Reshaping a nanobody against beta-lactamase

Our starting design is a nanobody that rests all three CDR loops on a mostly helical patch of its target, beta-lactamase. Every structure and binding outcome here is computed rather than measured.

The target, possibly one domain of the protein: MFKEGSPIAYDAPAELKKWPSLKGERQKDRGPPYMVYNGTLADCVRELMGKPIKGISLYDIMTKPQAAFDQTVLSPGDAAEIAMRKDFPKA

The starting nanobody: QVQLVESGGGVVQPGRSLRLSCAASGFTFSDYMMGWYRQAPGKQRELVASIIDYFGLTYYADSVKGRFTISRDNSKNTMYLQMNSLKPEDTAVYYCAKGNGQIPPDEGAVWGQGTQVTVSS

Structure prediction before any mutation:
Amino acid sequence: MFKEGSPIAYDAPAELKKWPSLKGERQKDRGPPYMVYNGTLADCVRELMGKPIKGISLYDIMTKPQAAFDQTVLSPGDAAEIAMRKDFPKA
Amino acid sequence: QVQLVESGGGVVQPGRSLRLSCAASGFTFSDYMMGWYRQAPGKQRELVASIIDYFGLTYYADSVKGRFTISRDNSKNTMYLQMNSLKPEDTAVYYCAKGNGQIPPDEGAVWGQGTQVTVSS
């Protein structure tokens, strides 16, 4: 997923978005995901990883590609991998 | 109040095994990353292993990979560290720690009291 050893630009702009849900499951046919938080990539990762496990799968982080990864959409699992990095900024 | 209680330490010969336990209370255990740290005399506390069960993520320090296995049982609010093929270099006080959500703990983290592991002939 992430290129090993590549630096992450933690200050890059990012948005935390939540998918519409019904009974805890994504309902893609009820519209696009909506922004619930924006800031740096690090801020969005920290915001997401601080949430309870229940319902966490309803979120994605939107950002731009960088040297460490090509994706523009980071899943909660991707965010967890970022948060476990030794270089992840402390708040 | 958050409480973490380590147990299972002891004095063992090199090559032997120990299983550490960390009993947790006072928080929703499954919502948090958990980890094992150790501190040898005169050294800084170091991360040994950590686990986020929900995302299927574990981490091991290079010095313990292949010998130690972290696990957790959320129904019992307990984390474990299976330590095989113990070496004298593993001698330390072992601490469990609760993360900040699914993020590794910082300087203000809640720690247990520790359990001593001594590996010597």

Numbering is sequential along each chain, and residues belong to the binder unless marked as the target's. In CDR1, Asp31 meets target Pro52 and Ile53, while Met33 touches target Met84. CDR2 spreads Ile52, Tyr54, Phe55 and Leu57 over a largely nonpolar surface. In CDR3, Gln102 and Ile103 gather around target Met49. This design is our first baseline.

Problem: Ser50 grazes target Met84, and Phe55 lies against target Met49, Ile56, Pro76, Gly77 and Ala80. Does Ser50→Arg + Phe55→Ile favour binding or disfavour it?

Solution: It strongly disfavours predicted binding, leaving no reliable pose. Losing the broad ring or adding a bulky charge could be responsible.

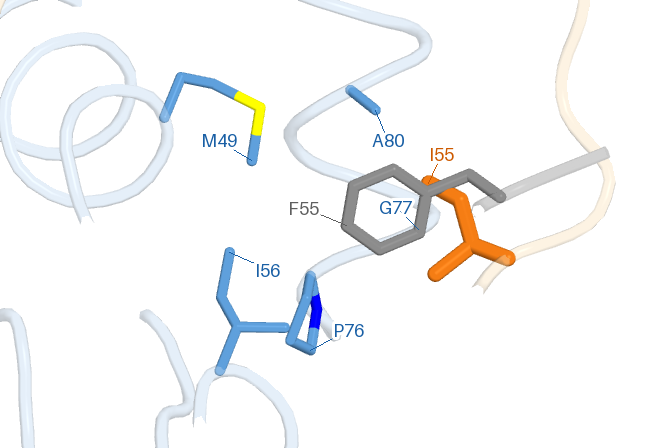
Phe55→Ile, old side chain gray and new orange, with target Met49, Ile56, Pro76, Gly77 and Ala80 in blue. Each close-up shows one of several predicted models, with close polar atoms joined by dashes; the description keeps to bonds found in a majority of the models.

Problem: Gln102 touches target Met49 and Ile53, sharing a backbone hydrogen bond with the former. What is the net effect of Gln102→Ser?

Solution: A large predicted loss, with no dependable pose. Serine keeps the backbone but is probably too short to cover these nonpolar neighbours.

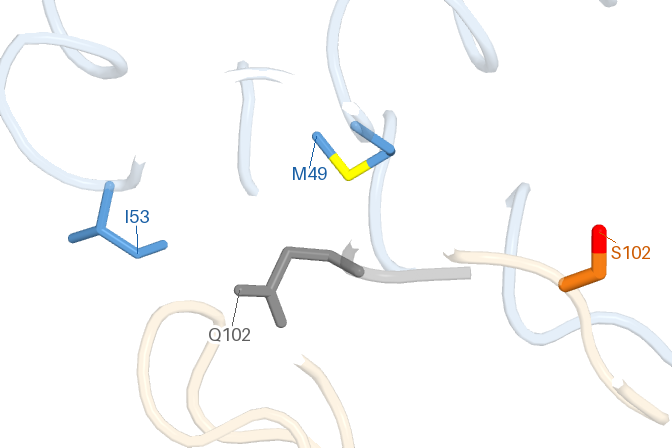
Gln102→Ser, overlaid on the baseline pose, beside target Met49 and Ile53.

Problem: Leu57 rests on target Ala80, Glu81 and Met84. Does Leu57→Thr weaken the interaction?

Solution: Yes, severely, in the prediction, and placement becomes uncertain. Shorter, more polar threonine probably covers this helix poorly.

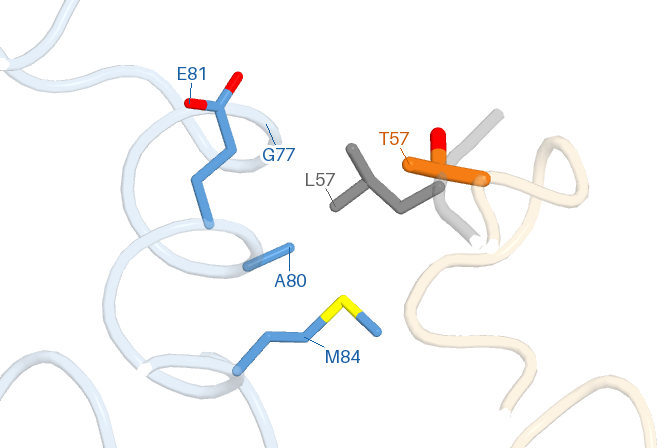
Leu57→Thr, overlaid on the baseline pose, near target Ala80, Glu81 and Met84.

Problem: Tyr54 contacts target Ile53 and Ile56, while CDR3's Gly101 brushes target Met49 and Gly50. Would Tyr54→Phe + Gly101→Ser hurt the binder's grip?

Solution: Yes, predicted binding weakens, and no clear pose emerges. Either tyrosine's hydroxyl or glycine's flexibility may matter.

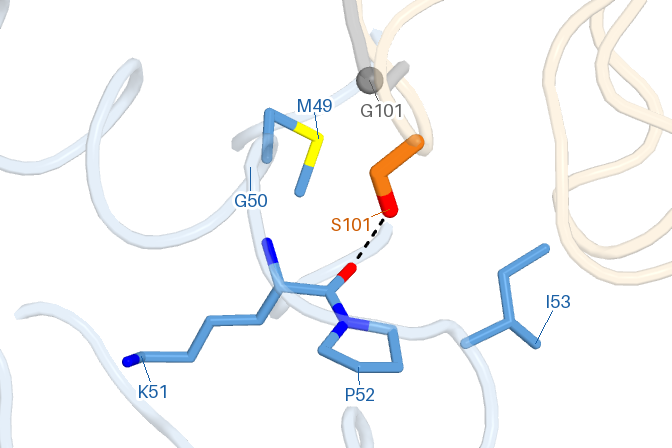
Gly101→Ser beside target Met49 through Ile53.

Problem: Asp31 touches target Pro52 and hydrogen-bonds to the backbone of target Ile53. Ile103 contacts target Arg46 and Met49. Up, down or flat: how does Asp31→Trp + Ile103→Leu affect binding?

Solution: Far down, by prediction, without a trustworthy pose. Tryptophan may crowd the target loop, though this mutant alone cannot separate the swaps.

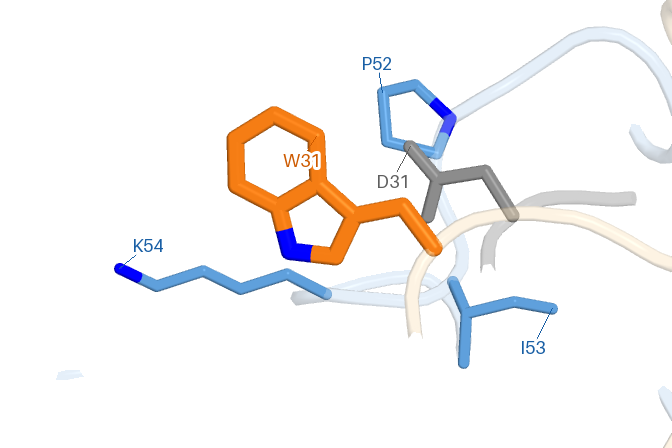
Asp31→Trp near target Pro52, Ile53 and Lys54.

Problem: With Ile103 still against target Arg46 and Met49, would Ile103→Leu alone hurt how the binder sticks?

Solution: No, it is predicted to help, and becomes the baseline. Leucine keeps both contacts, adds target Gly50 and forms a backbone hydrogen bond with target Met49. Moving the branch away from the backbone may let the loop settle closer. This also points to Trp31 as the previous mutant's trouble.

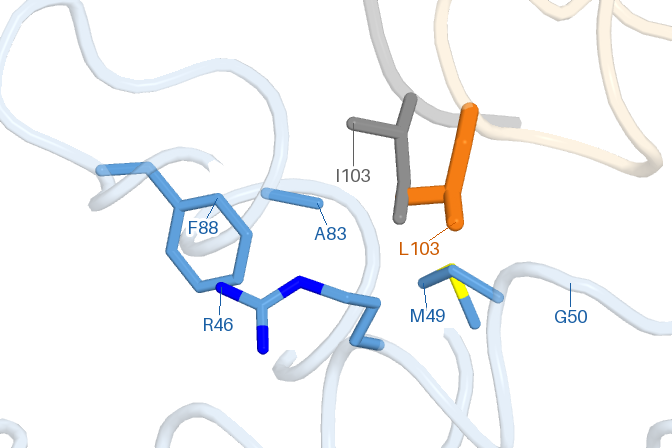
Ile103→Leu among target Arg46, Met49 and Gly50.

Problem: Leu57 covers target Ala80, Glu81 and Met84. Gln102, against target Met49 and Ile53, now also hydrogen-bonds to the backbone of target Lys51. Does Leu57→Ile + Gln102→Val favour binding or disfavour it?

Solution: It heavily disfavours computed binding, and the pose is unresolved. Both replacements branch next to the backbone, which may spoil the fit at either site.

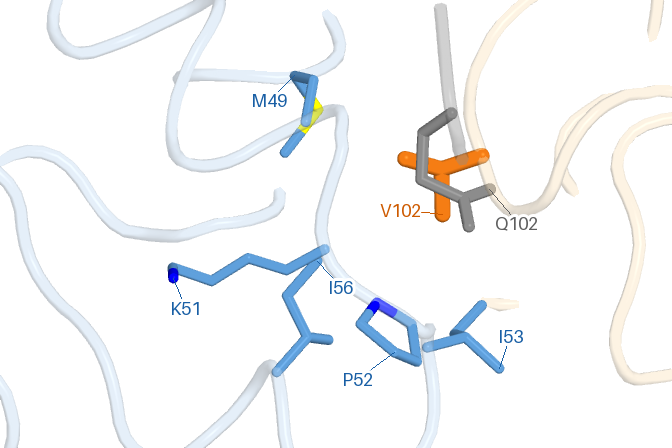
Gln102→Val beside target Met49, Lys51 and Ile53.

Problem: CDR1's Ser30 skims target Ile53, and Leu103 sits against target Arg46, Met49 and Gly50. What is the net effect of Ser30→Arg + Leu103→Phe?

Solution: A large loss in modelled binding, with no convincing placement. The rigid ring may be too bulky against the helix, although arginine could also contribute.

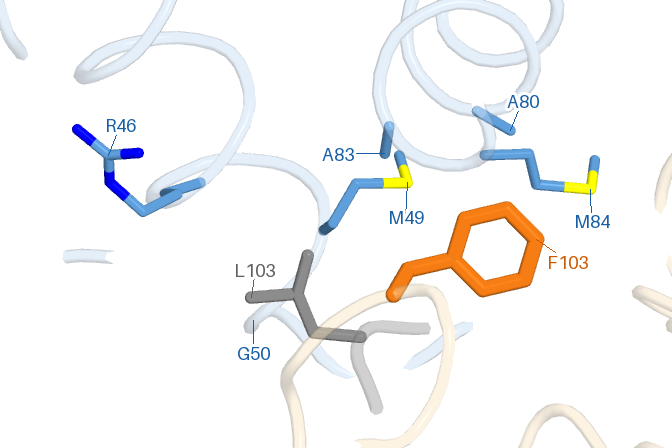
Leu103→Phe among target Arg46, Met49 and Gly50.

Problem: Gly101 lightly touches target Met49 through Pro52, while Gln102 engages target Met49, Lys51 and Ile53. Does Gly101→Pro + Gln102→Trp weaken the interaction?

Solution: Yes, the predicted interaction is far weaker, and no firm pose remains. Proline may distort the loop, or tryptophan may overfill the site.

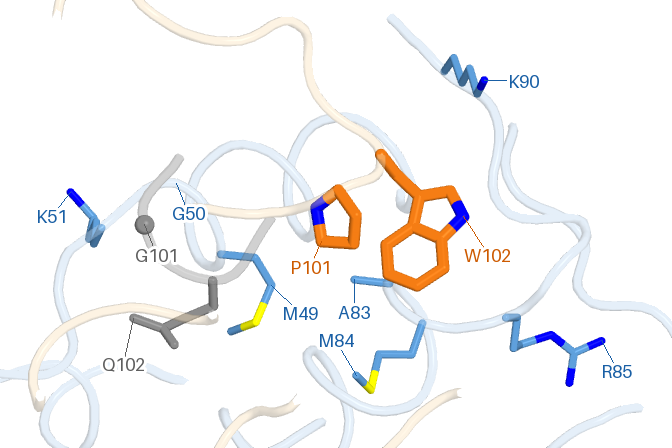
Gly101→Pro + Gln102→Trp, overlaid on the baseline pose, with target Met49, Gly50, Lys51 and Met84.

Problem: Met33 leans on target Met84, and Gln102 still meets target Met49, Lys51 and Ile53. Would Met33→Tyr + Gln102→Leu hurt the grip?

Solution: No, the predicted grip improves, and both swaps enter the baseline. Leu102 keeps the backbone bond to target Met49 and the packing on target Met49 and Ile53, but loses the bond to target Lys51. Tyr33 only grazes target Met84. Elsewhere, Asp31 loses its original packing and hydrogen bond, and Phe55 leaves target Ile56. A better nonpolar match at 102 may outweigh these losses, but neither swap can take sole credit.

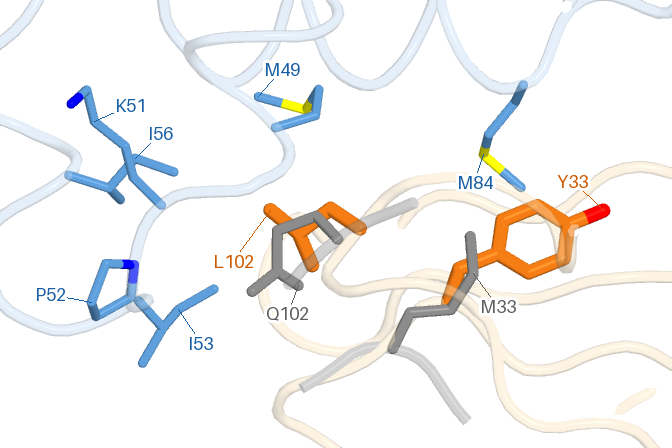
Met33→Tyr + Gln102→Leu with target Met49, Ile53 and Met84.

Problem: Leu102 covers target Met49 and Ile53. Up, down or flat: how does Leu102→Ala affect binding?

Solution: Sharply down in the prediction, with no reliable pose. Like serine, alanine probably lacks the reach this site needs.

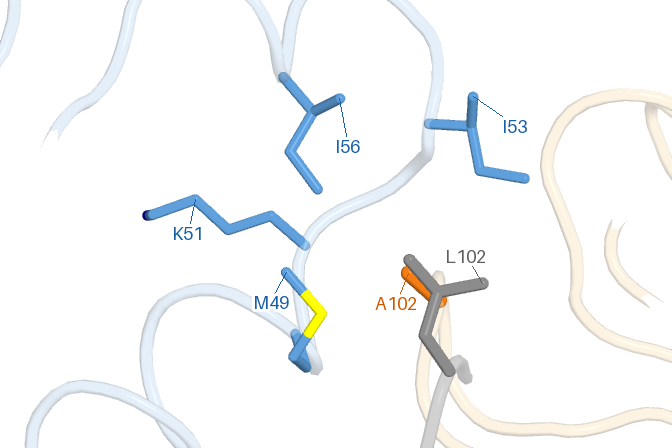
Leu102→Ala beside target Met49 and Ile53.

Problem: Leu57 lies along target Ala80, Glu81 and Met84. Would Leu57→Tyr hurt how the binder sticks?

Solution: Yes, it is predicted to hurt badly. Yet tyrosine keeps those contacts, touches target Gly77 and hydrogen-bonds to its backbone. The contacts do not explain the loss.

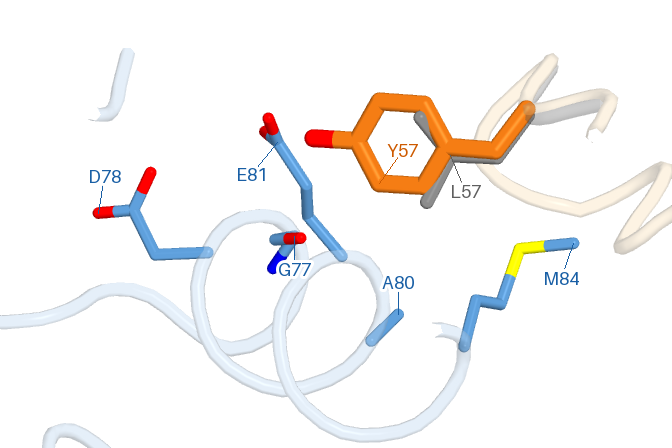
Leu57→Tyr near target Gly77, Ala80, Glu81 and Met84.

Problem: CDR1's Phe29 has no lasting target contact, and CDR2's Tyr59 brushes target Met84 and Lys86. Does Phe29→Ile + Tyr59→Val favour binding or disfavour it?

Solution: It favours predicted binding, and the baseline takes both swaps. Val59 packs against target Met84, while Ile29 still makes no consistent contact. Compact valine may suit the methionine better, though Ile29 could help by shaping CDR1.

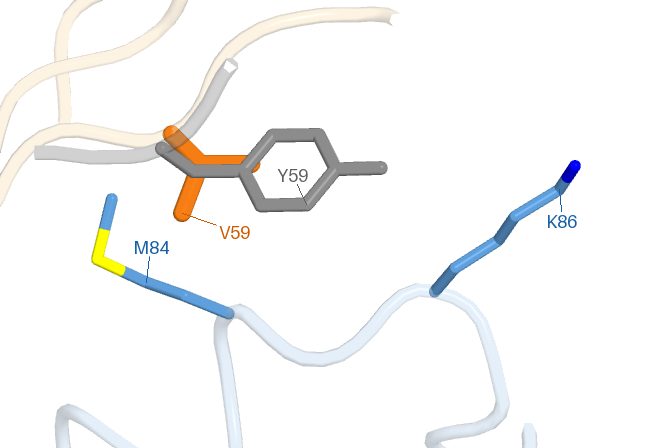
Tyr59→Val beside target Met84 and Lys86.

Problem: Leu102 still spans target Met49 and Ile53. What is the net effect of Leu102→Asn?

Solution: A net loss in predicted binding. Asparagine keeps the backbone bond and packing with target Met49, but both it and Asp31 lose target Ile53. Phe55 regains target Met49 and Ile56, apparently without compensating. A short polar side chain probably suits the target's isoleucine poorly.

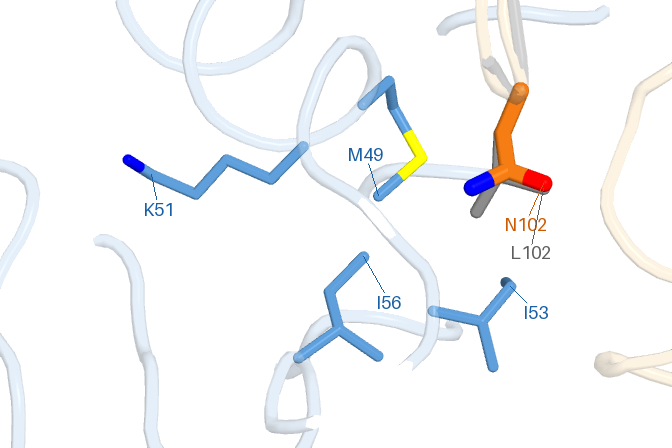
Leu102→Asn near target Met49, Ile53 and Ile56.

Problem: Ile52 touches target Met84. Does Ile52→Leu weaken the interaction?

Solution: Yes, the modelled interaction weakens. Leucine adds target Ala80 and Phe55 gains target Ile56, but Tyr33 loses the packing it has by now made on target Met84. Perhaps leucine disturbs the fit around that methionine.

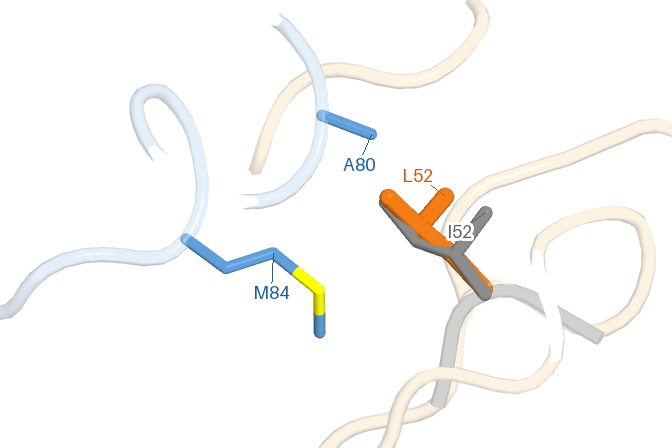
Ile52→Leu beside target Ala80 and Met84.

Problem: Asp31 now rests on target Ile53, and CDR3's Asn100 skims target Met49 and Gly50. Would Asp31→Ser + Asn100→Gly hurt the grip?

Solution: No, binding is expected to hold about steady, so the baseline stays. Ser31 keeps target Ile53 and Gly100 grazes target Met49, suggesting that neither original side chain is essential.

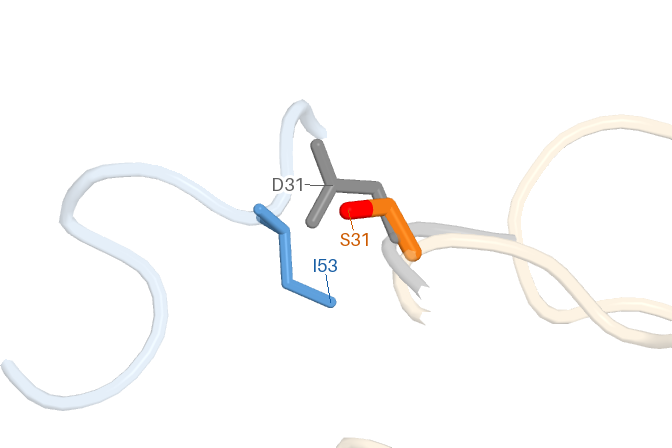
Asp31→Ser beside target Ile53.

Problem: Asp31 contacts target Ile53, and Leu103 now contacts target Arg46 and Met49. Up, down or flat: how does Asp31→Tyr + Leu103→Glu affect binding?

Solution: Far down, as computed, with no settled pose. Glutamate might have paired with target Arg46, but a charge beside target Met49 may be costly, as may another large ring at binder position 31.

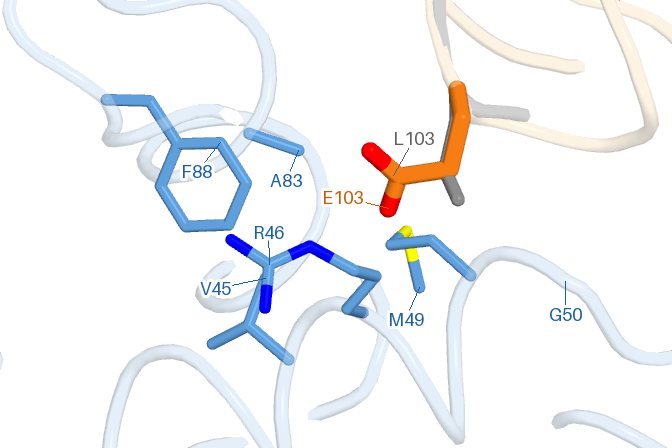
Leu103→Glu, overlaid on the baseline pose, near target Arg46 and Met49.

The best design carries Phe29→Ile + Met33→Tyr + Tyr59→Val + Gln102→Leu + Ile103→Leu. It has a confidently modelled interface and is predicted to bind far better than the start.

Its sequence: QVQLVESGGGVVQPGRSLRLSCAASGFTISDYYMGWYRQAPGKQRELVASIIDYFGLTVYADSVKGRFTISRDNSKNTMYLQMNSLKPEDTAVYYCAKGNGLLPPDEGAVWGQGTQVTVSS

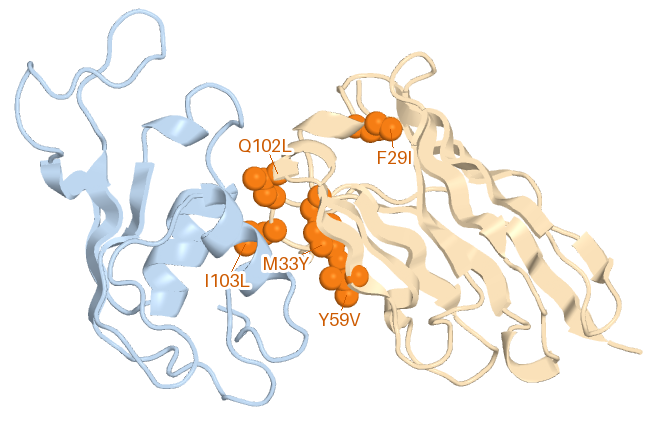
The final complex, target pale blue and binder pale orange, with changed side chains as orange spheres.

What does this target want? The predictions favour medium-sized nonpolar side chains around two methionines. At target Met49, that means Leu102, which makes a backbone hydrogen bond and reaches target Ile53, and Leu103, which also meets target Arg46. Around target Met84, they favour Ile52 and Leu57, joined by Tyr33 and Val59, whose separate contributions are untested. Between these sites, they support keeping aromatic Tyr54 on target Ile53 and Ile56, and Phe55 on target Pro76, Gly77 and Ala80, though neither is changed alone.

They argue against small or short polar residues at binder position 102, threonine or tyrosine at 57, and leucine at 52. Paired swaps also cast doubt on large rings at 31, 102 and 103, a charge at 103, and replacing Gly101. Overall, predicted binding seems to follow side-chain fit more closely than added contacts.